Substitutions in a minibinder against a DUF3224 domain-containing protein from Terriglobus roseus

Target sequence: MLLFRMTAFLMLALPIHAFSQSVVSASETAKPGFERTAKMHATGTFQVSVKPAEASEIGKAAGLGRMTIDKVWSGGIEGTSKGEMTTSAVGSAMAYVALETMNVKIDGKSGTFVFSHKATMDSTDPKTGVMDIAVLPNTGTGELKGIEGSLQITIDKSGHSYDFTYTLPAK

Starting binder, 72 residues: MDYDKLSSKQNRAFAFAMSGFAQFGSDKEKIKKAFDEVVEKYKDDKLEEALKEFFEDMSDDDLEAYIKFMGI

Predicted starting complex, target first:
Amino acid sequence: MLLFRMTAFLMLALPIHAFSQSVVSASETAKPGFERTAKMHATGTFQVSVKPAEASEIGKAAGLGRMTIDKVWSGGIEGTSKGEMTTSAVGSAMAYVALETMNVKIDGKSGTFVFSHKATMDSTDPKTGVMDIAVLPNTGTGELKGIEGSLQITIDKSGHSYDFTYTLPAK
Amino acid sequence: MDYDKLSSKQNRAFAFAMSGFAQFGSDKEKIKKAFDEVVEKYKDDKLEEALKEFFEDMSDDDLEAYIKFMGI
């Protein structure tokens, strides 16, 4: 989605004739989801169980691993989630992907949506580690229809905490 | 190289490492104890070697990076 400020910038710089063309162009690029809330933050903790699972025969043949995910969420997100993970480790190159279905209430709004996870790291230099956890677009249901966002996780000796940055369609 | 065998053992070590970090966070002692129990249970020298690579010479910065990477 283009930033609203970029659309306003174009409108301010153009004469009336070019303004009409810019407005049409900006309208076309700012279609669905234009009216969204400001970024909101849901924070809290979760308990997680990540368990190895038997990969499919084709997954084993491809050298891939499989894990399952179960979480119980507390705080700004309340509810449960379940997911599956595919892992790969080839030499020092490590990666996983996962899909996790959320069944939750967030700041009083109930529904479901899917997180997608992607992480990679070179084990000879762990500082190369990256992790991206985001709402898979268009997966929101109920009061969470249209939800978009990303998740940051912090882990310390007391457990897992999170900061979920999200937006919803404005009414 | 036997791609299937190598990847399977590395993925198994990866899975046990992830389970340990998910369960114990940054508690190195509990994670190491859990790895020792897995090694004893399966009695697999290649699994033991792979799990030791996650701990051997791991700095506090490396541990933090692993925890973030495995923080699912």

The site was a largely hydrophobic face of the target's strands and adjoining loops. The binder's first helix lay across target Val50, Met67, Met94 and Tyr96, while its fourth helix and tail reached target Met121, Pro126 and Ile155. All structures were predicted, and every binding outcome was computed from them rather than measured.

Round 1. S26I replaced a loop serine that hydrogen-bonded to the backbone of target Lys157. Given this substitution, the binder was predicted to bind worse. No reliable pose emerged. Isoleucine has no hydroxyl to make that bond, which may have contributed.

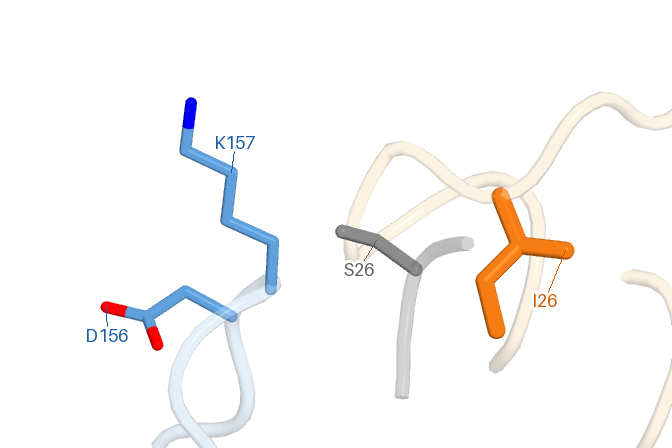
S26I overlaid on the earlier pose beside target Asp156 and Lys157, with the old side chain gray, the new one orange and target residues blue. The close-ups each come from a single predicted structure, whose polar contacts are dashed; the text counts only contacts that most of the models share.

Round 2. F14L+A22V changed two residues in the first helix: Phe14, which packed on target Thr87, Met94, Ala95 and Tyr96, and Ala22, which touched target Val50. In the model, the pair seemed to hurt binding. The variant could not be placed with confidence. Either the lost aromatic surface or crowding by valine could have been responsible.

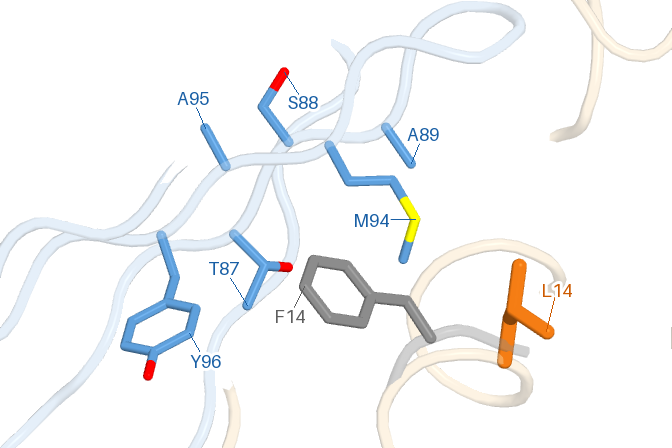
F14L overlaid on the earlier pose, with target Thr87, Met94 and Tyr96.

Round 3. G25I altered a loop glycine that grazed target Ile155 and Asp156. The variant was expected to fall short of the running best, still the starting binder. Its pose was uncertain. A branched side chain may not have suited a loop that relied on glycine's backbone freedom.

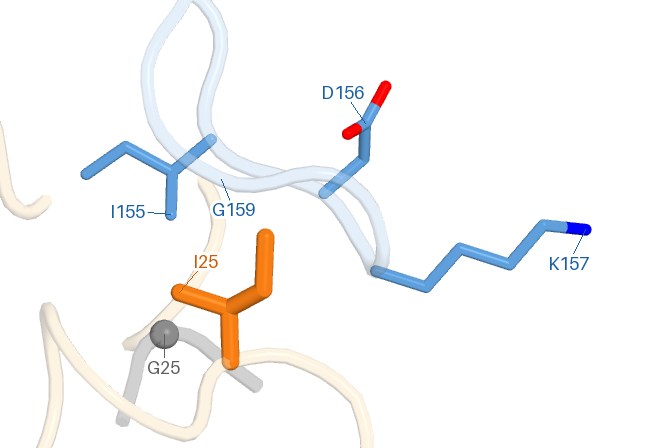
G25I near target Ile155, Asp156 and Lys157.

Round 4. K68R exchanged a fourth-helix lysine that only brushed target Met131. The variant was predicted to bind much like the running best and was not kept. Arginine preserved both the charge and the marginal contact, probably explaining the tie, although binder Gln10 lost its hydrogen bond to target Gly91.

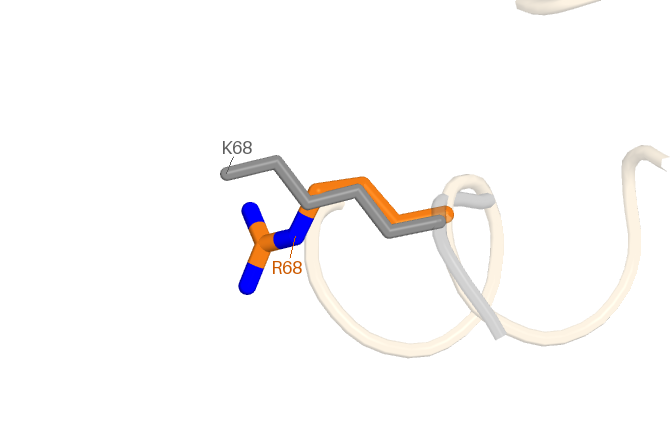
K68R, with no target residue close enough to be drawn.

Round 5. S8K+M18F changed the first helix at Ser8, which had no steady target contact, and Met18, which packed on target Met67, Met85 and Tyr96. Tighter binding was computed, and the pair was carried forward. The pose shifted: Lys8 hydrogen-bonded to the backbone of target Ala61 and touched Gly63, while Phe18 packed on target Met94. Binder Tyr3 gained target Gly91, and binder Arg12 gained target Lys60 and Leu64, as binder Ser7, Gln10 and Asn11 lost contacts. The helix may have found a better seat, but neither substitution could be credited alone.

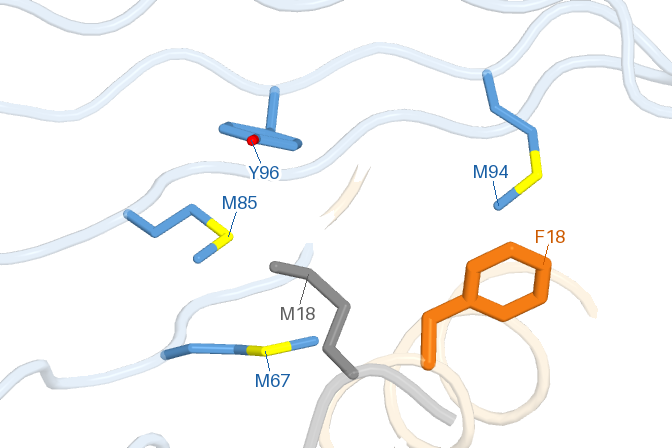
M18F with target Met67, Met85, Met94 and Tyr96.

Round 6. G71A changed the binder's penultimate residue, which lay loosely against target Tyr96, Met131, Ile133, Ile153 and Ile155. This made the binder stickier in the prediction, and it joined the running best. Ala71 packed on target Ile153, and binder Tyr3 gained target Thr124. The methyl group probably filled a small hydrophobic gap and may have steadied the tail.

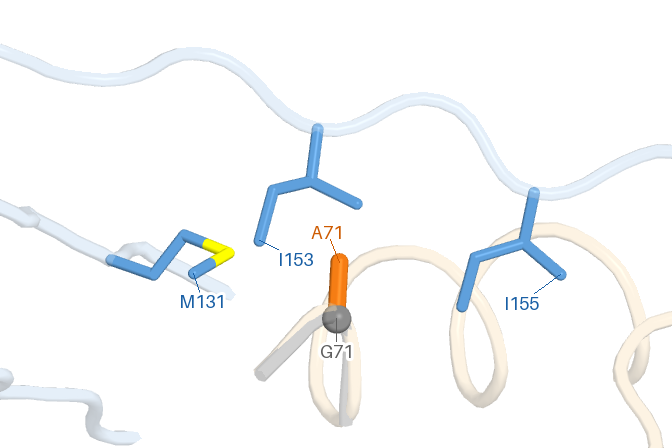
G71A among target Met131, Ile153 and Ile155.

Round 7. A15M replaced a first-helix alanine that, in the shifted pose, barely reached target Met67, Ala89 and Met94. With it, the binder was predicted to bind better, and it was retained. Met15 packed on target Thr87 and Met94, and neighboring binder Phe14 also settled against that methionine. A long, flexible nonpolar chain apparently spanned a gap that alanine had left open.

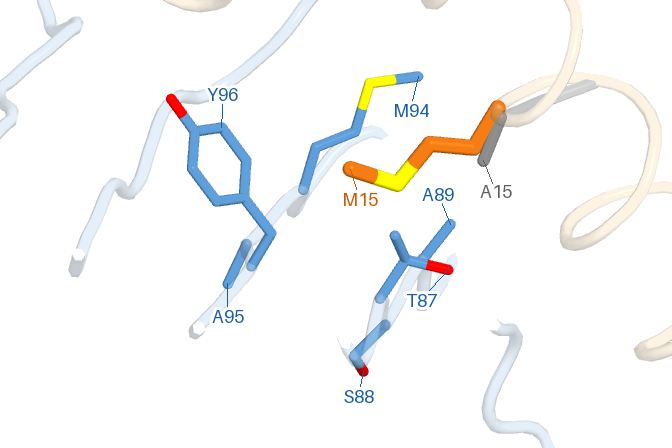
A15M beside target Thr87, Ala89 and Met94.

Round 8. A65Q replaced a fourth-helix alanine resting on target Pro126. The change seemed not to matter for modelled binding and was set aside. Gln65 kept the proline contact and added target Lys127, but extra contact at this probably exposed edge appeared to be worth little.

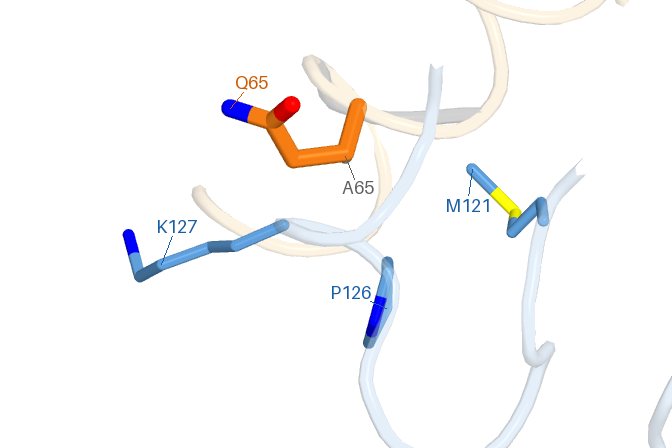
A65Q near target Pro126 and Lys127.

Round 9. M1P changed the binder's first residue, which had no stable contact with the target. The variant was expected to fall far short of the running best. Pro1 made no steady contact either, yet the pose moved. Binder Tyr3 left target Gly91, Ser92 and Thr124, while binder Ser7 and Asn11 formed hydrogen bonds to the target's backbone. The effect was presumably indirect, and the contacts did not explain its size.

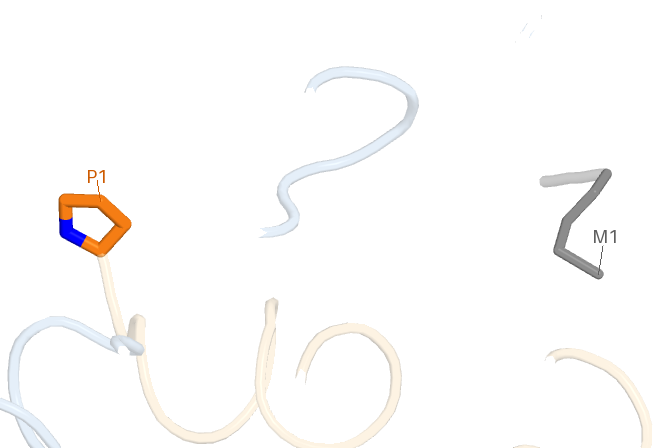
M1P, with the old binder overlaid on the new pose and no target residue close enough to be drawn.

Round 10. F16E+I67A replaced Phe16 in the first helix, which packed on target Pro52, Gly65 and Met67, and Ile67 in the fourth, which packed on target Ile155. The variant was predicted to bind more loosely. Glu16 kept only the proline contact and Ala67 scarcely reached the isoleucine, although binder Arg12 gained a hydrogen bond to the backbone of target Lys60. Both substitutions removed nonpolar packing, so either could have caused the decline.

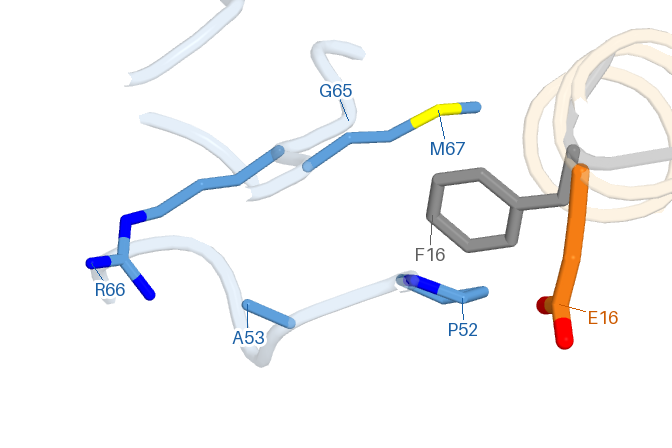
F16E with target Pro52, Gly65 and Met67.

Round 11. M70L changed a fourth-helix methionine lying against target Tyr96. Much weaker binding was computed. Leu70 still packed on that tyrosine, but binder Tyr3, Phe14 and Phe16 lost target Thr124, Met94 and Gly65, respectively. Leucine's forked tip may have fitted poorly here, though the contacts gave no clear reason for so large a drop.

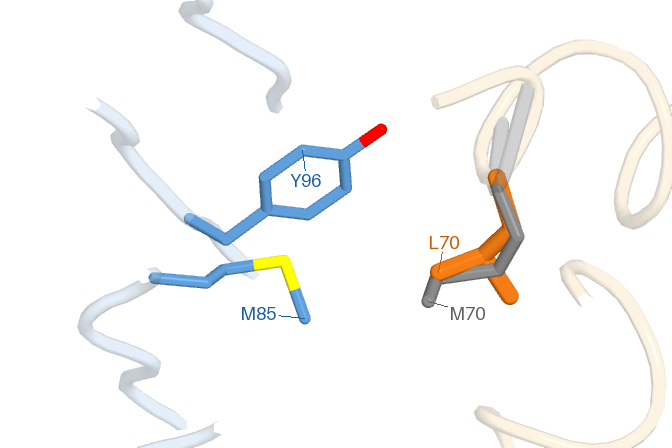
M70L beside target Met85 and Tyr96.

Round 12. R12Y+S19T altered the first helix at Arg12, which lay on target Lys60, Leu64 and Gly65, and Ser19, which touched target Met67. The pair made the binder less sticky in the model. Tyr12 kept those partners and hydrogen-bonded to the backbone of target Ala55, while Thr19 added target Val50, Lys51 and Pro52. Binder Phe16 lost target Gly65. The broader contact did not account for the decline, and the pair could not be separated here.

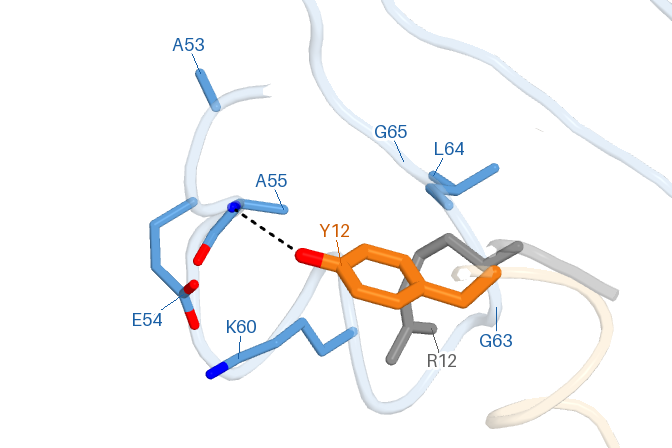
R12Y with target Ala55, Lys60, Leu64 and Gly65.

Round 13. D61E lengthened a fourth-helix aspartate that had no lasting target contact. The binder was predicted to bind about the same, and the substitution was not kept. Glu61 formed a salt bridge with target Lys127. As with Gln65, reaching this lysine brought little, perhaps because water competes well for exposed charges.

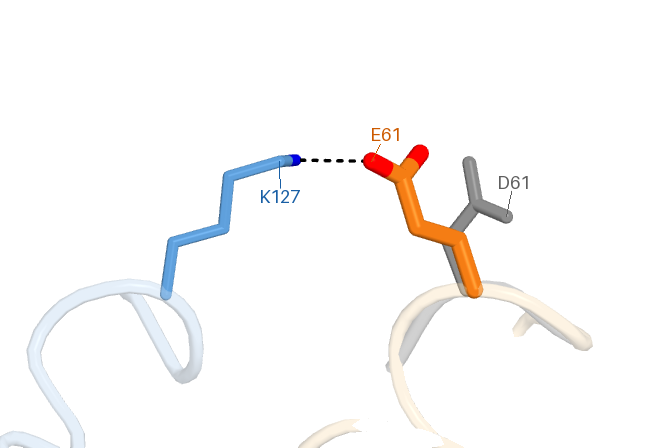
D61E and target Lys127.

Round 14. I72E replaced the binder's last residue, which packed on target Ile69, Met85, Tyr96 and His117 and hydrogen-bonded through its backbone to target Lys71. It seemed to hurt modelled binding badly. Glu72 kept the backbone bond and most of the packing, and added hydrogen bonds to target Tyr96 and His117. Binder Tyr3 and Phe16 each lost a contact. The new bonds probably could not repay the cost of burying a charge in a mostly nonpolar pocket.

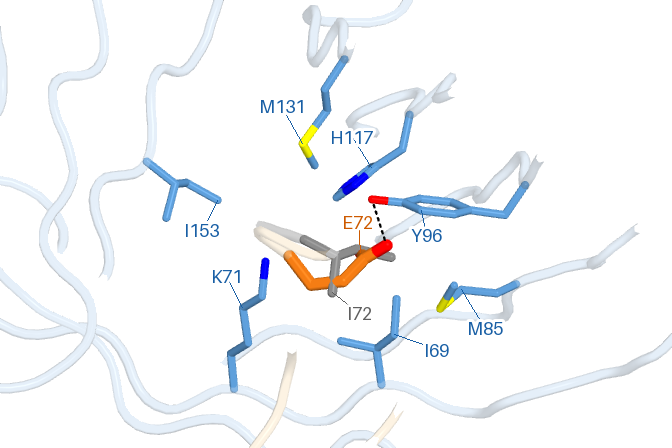
I72E among target Ile69, Lys71, Met85, Tyr96 and His117.

Round 15. M70Y returned to the binder methionine that packed on target Tyr96. The variant was expected to roughly equal the running best, which stayed in place. Tyr70 packed on target Met94 as well as Tyr96, and the binder's N-terminus traded contacts along the target's loops. Since a flat ring was tolerated and leucine was not, shape probably mattered more than size.

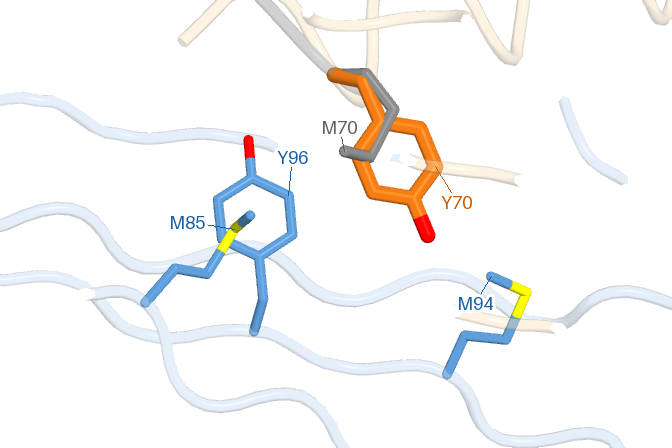
M70Y with target Met85, Met94 and Tyr96.

Round 16. Y3D replaced an N-terminal loop tyrosine that packed on target Gly91, Ser92 and Thr124 and hydrogen-bonded to Ser123. Predicted binding stayed near that of the running best, and the change was dropped. Asp3 had no steady contact. Binder Asn11 and Arg12 gained hydrogen bonds to the target's backbone, while binder Phe14 and Phe16 each lost a contact. Tyr3 thus looked dispensable, making its lost contacts an unlikely sole cause of the declines with M1P or M70L.

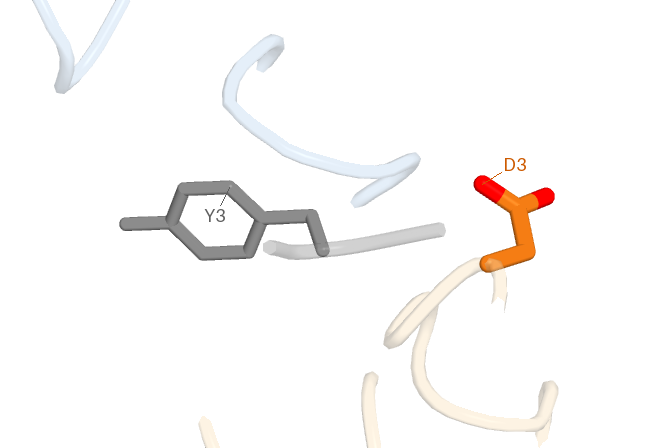
Y3D, with the old binder overlaid on the new pose and no target residue close enough to be drawn.

Round 17. F18V+S26Q replaced Phe18, which packed on target Met94, and Ser26, which by then only skimmed target Asp156 and Lys157. Weaker binding was computed. Val18 had no steady contact and Gln26 remained marginal. Binder Tyr66 gained target Met94 but lost its hydrogen bond to Ser123. Loss of the ring was a plausible cause, though it was not isolated.

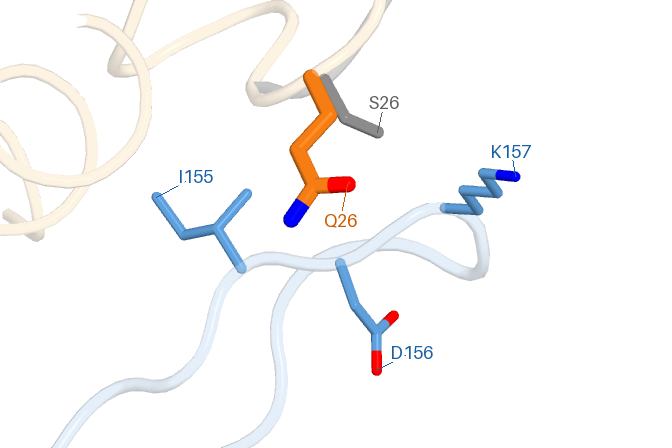
S26Q near target Ile155, Asp156 and Lys157.

Round 18. R12Y alone replaced the binder arginine lying on target Lys60, Leu64 and Gly65. It left the binder less sticky in the prediction. Tyr12 packed on the latter two but not the lysine. Tyrosine was therefore unfavorable even without S19T. Because it had reached target Lys60 in round 12, that lost contact could not explain both results; arginine's flexibility or charge may have suited this edge better.

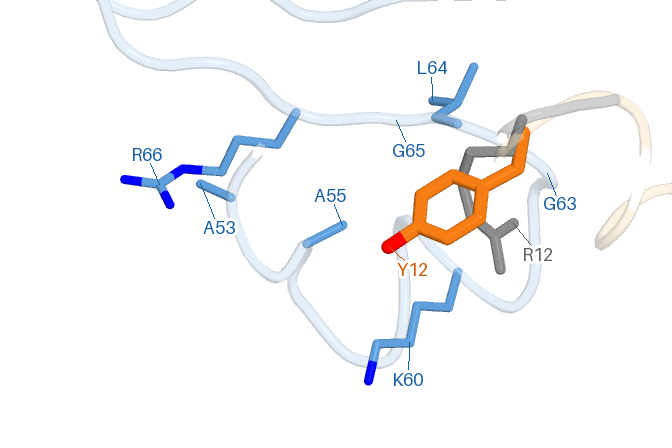
R12Y with target Lys60, Leu64 and Gly65.

The best design overall came from round 7 and carried S8K+A15M+M18F+G71A. It had a confidently modelled interface and was predicted to bind far better than the start.

Final binder: MDYDKLSKKQNRAFMFAFSGFAQFGSDKEKIKKAFDEVVEKYKDDKLEEALKEFFEDMSDDDLEAYIKFMAI

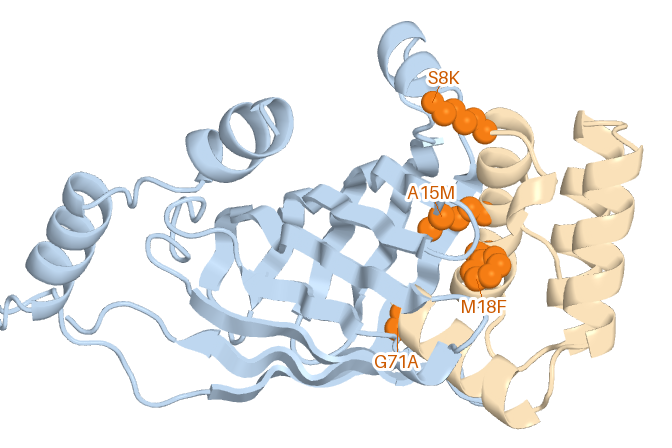
The whole final complex, with the target pale blue, the binder pale orange and side chains that differ from the start as orange spheres.

The predictions favored nonpolar coverage of the target's strands. Binder Met15 supplied reach to target Thr87 and Met94, with Phe14 and Phe18 alongside, Phe16 on target Pro52 and Met67, and Ile67 on target Ile155. Those phenylalanines and Ile67 were changed only in paired substitutions, as was Lys8, so their individual worth remained uncertain. In the tail, the models favored alanine over glycine at binder position 71, against target Ile153, and hydrophobic Ile72 in the pocket around target Met85 and Tyr96. Methionine or tyrosine suited binder position 70, and arginine was preferred to tyrosine at 12. Binder Tyr66 and Phe69 packed broadly around target Met121 but were never varied.

The predictions argued most strongly against glutamate at binder position 72, leucine at 70 and proline at 1, and also against isoleucine at 25 or 26. Extra polar contacts with target Lys127 brought no clear predicted gain, whereas filling nonpolar gaps at binder positions 15 and 71 did.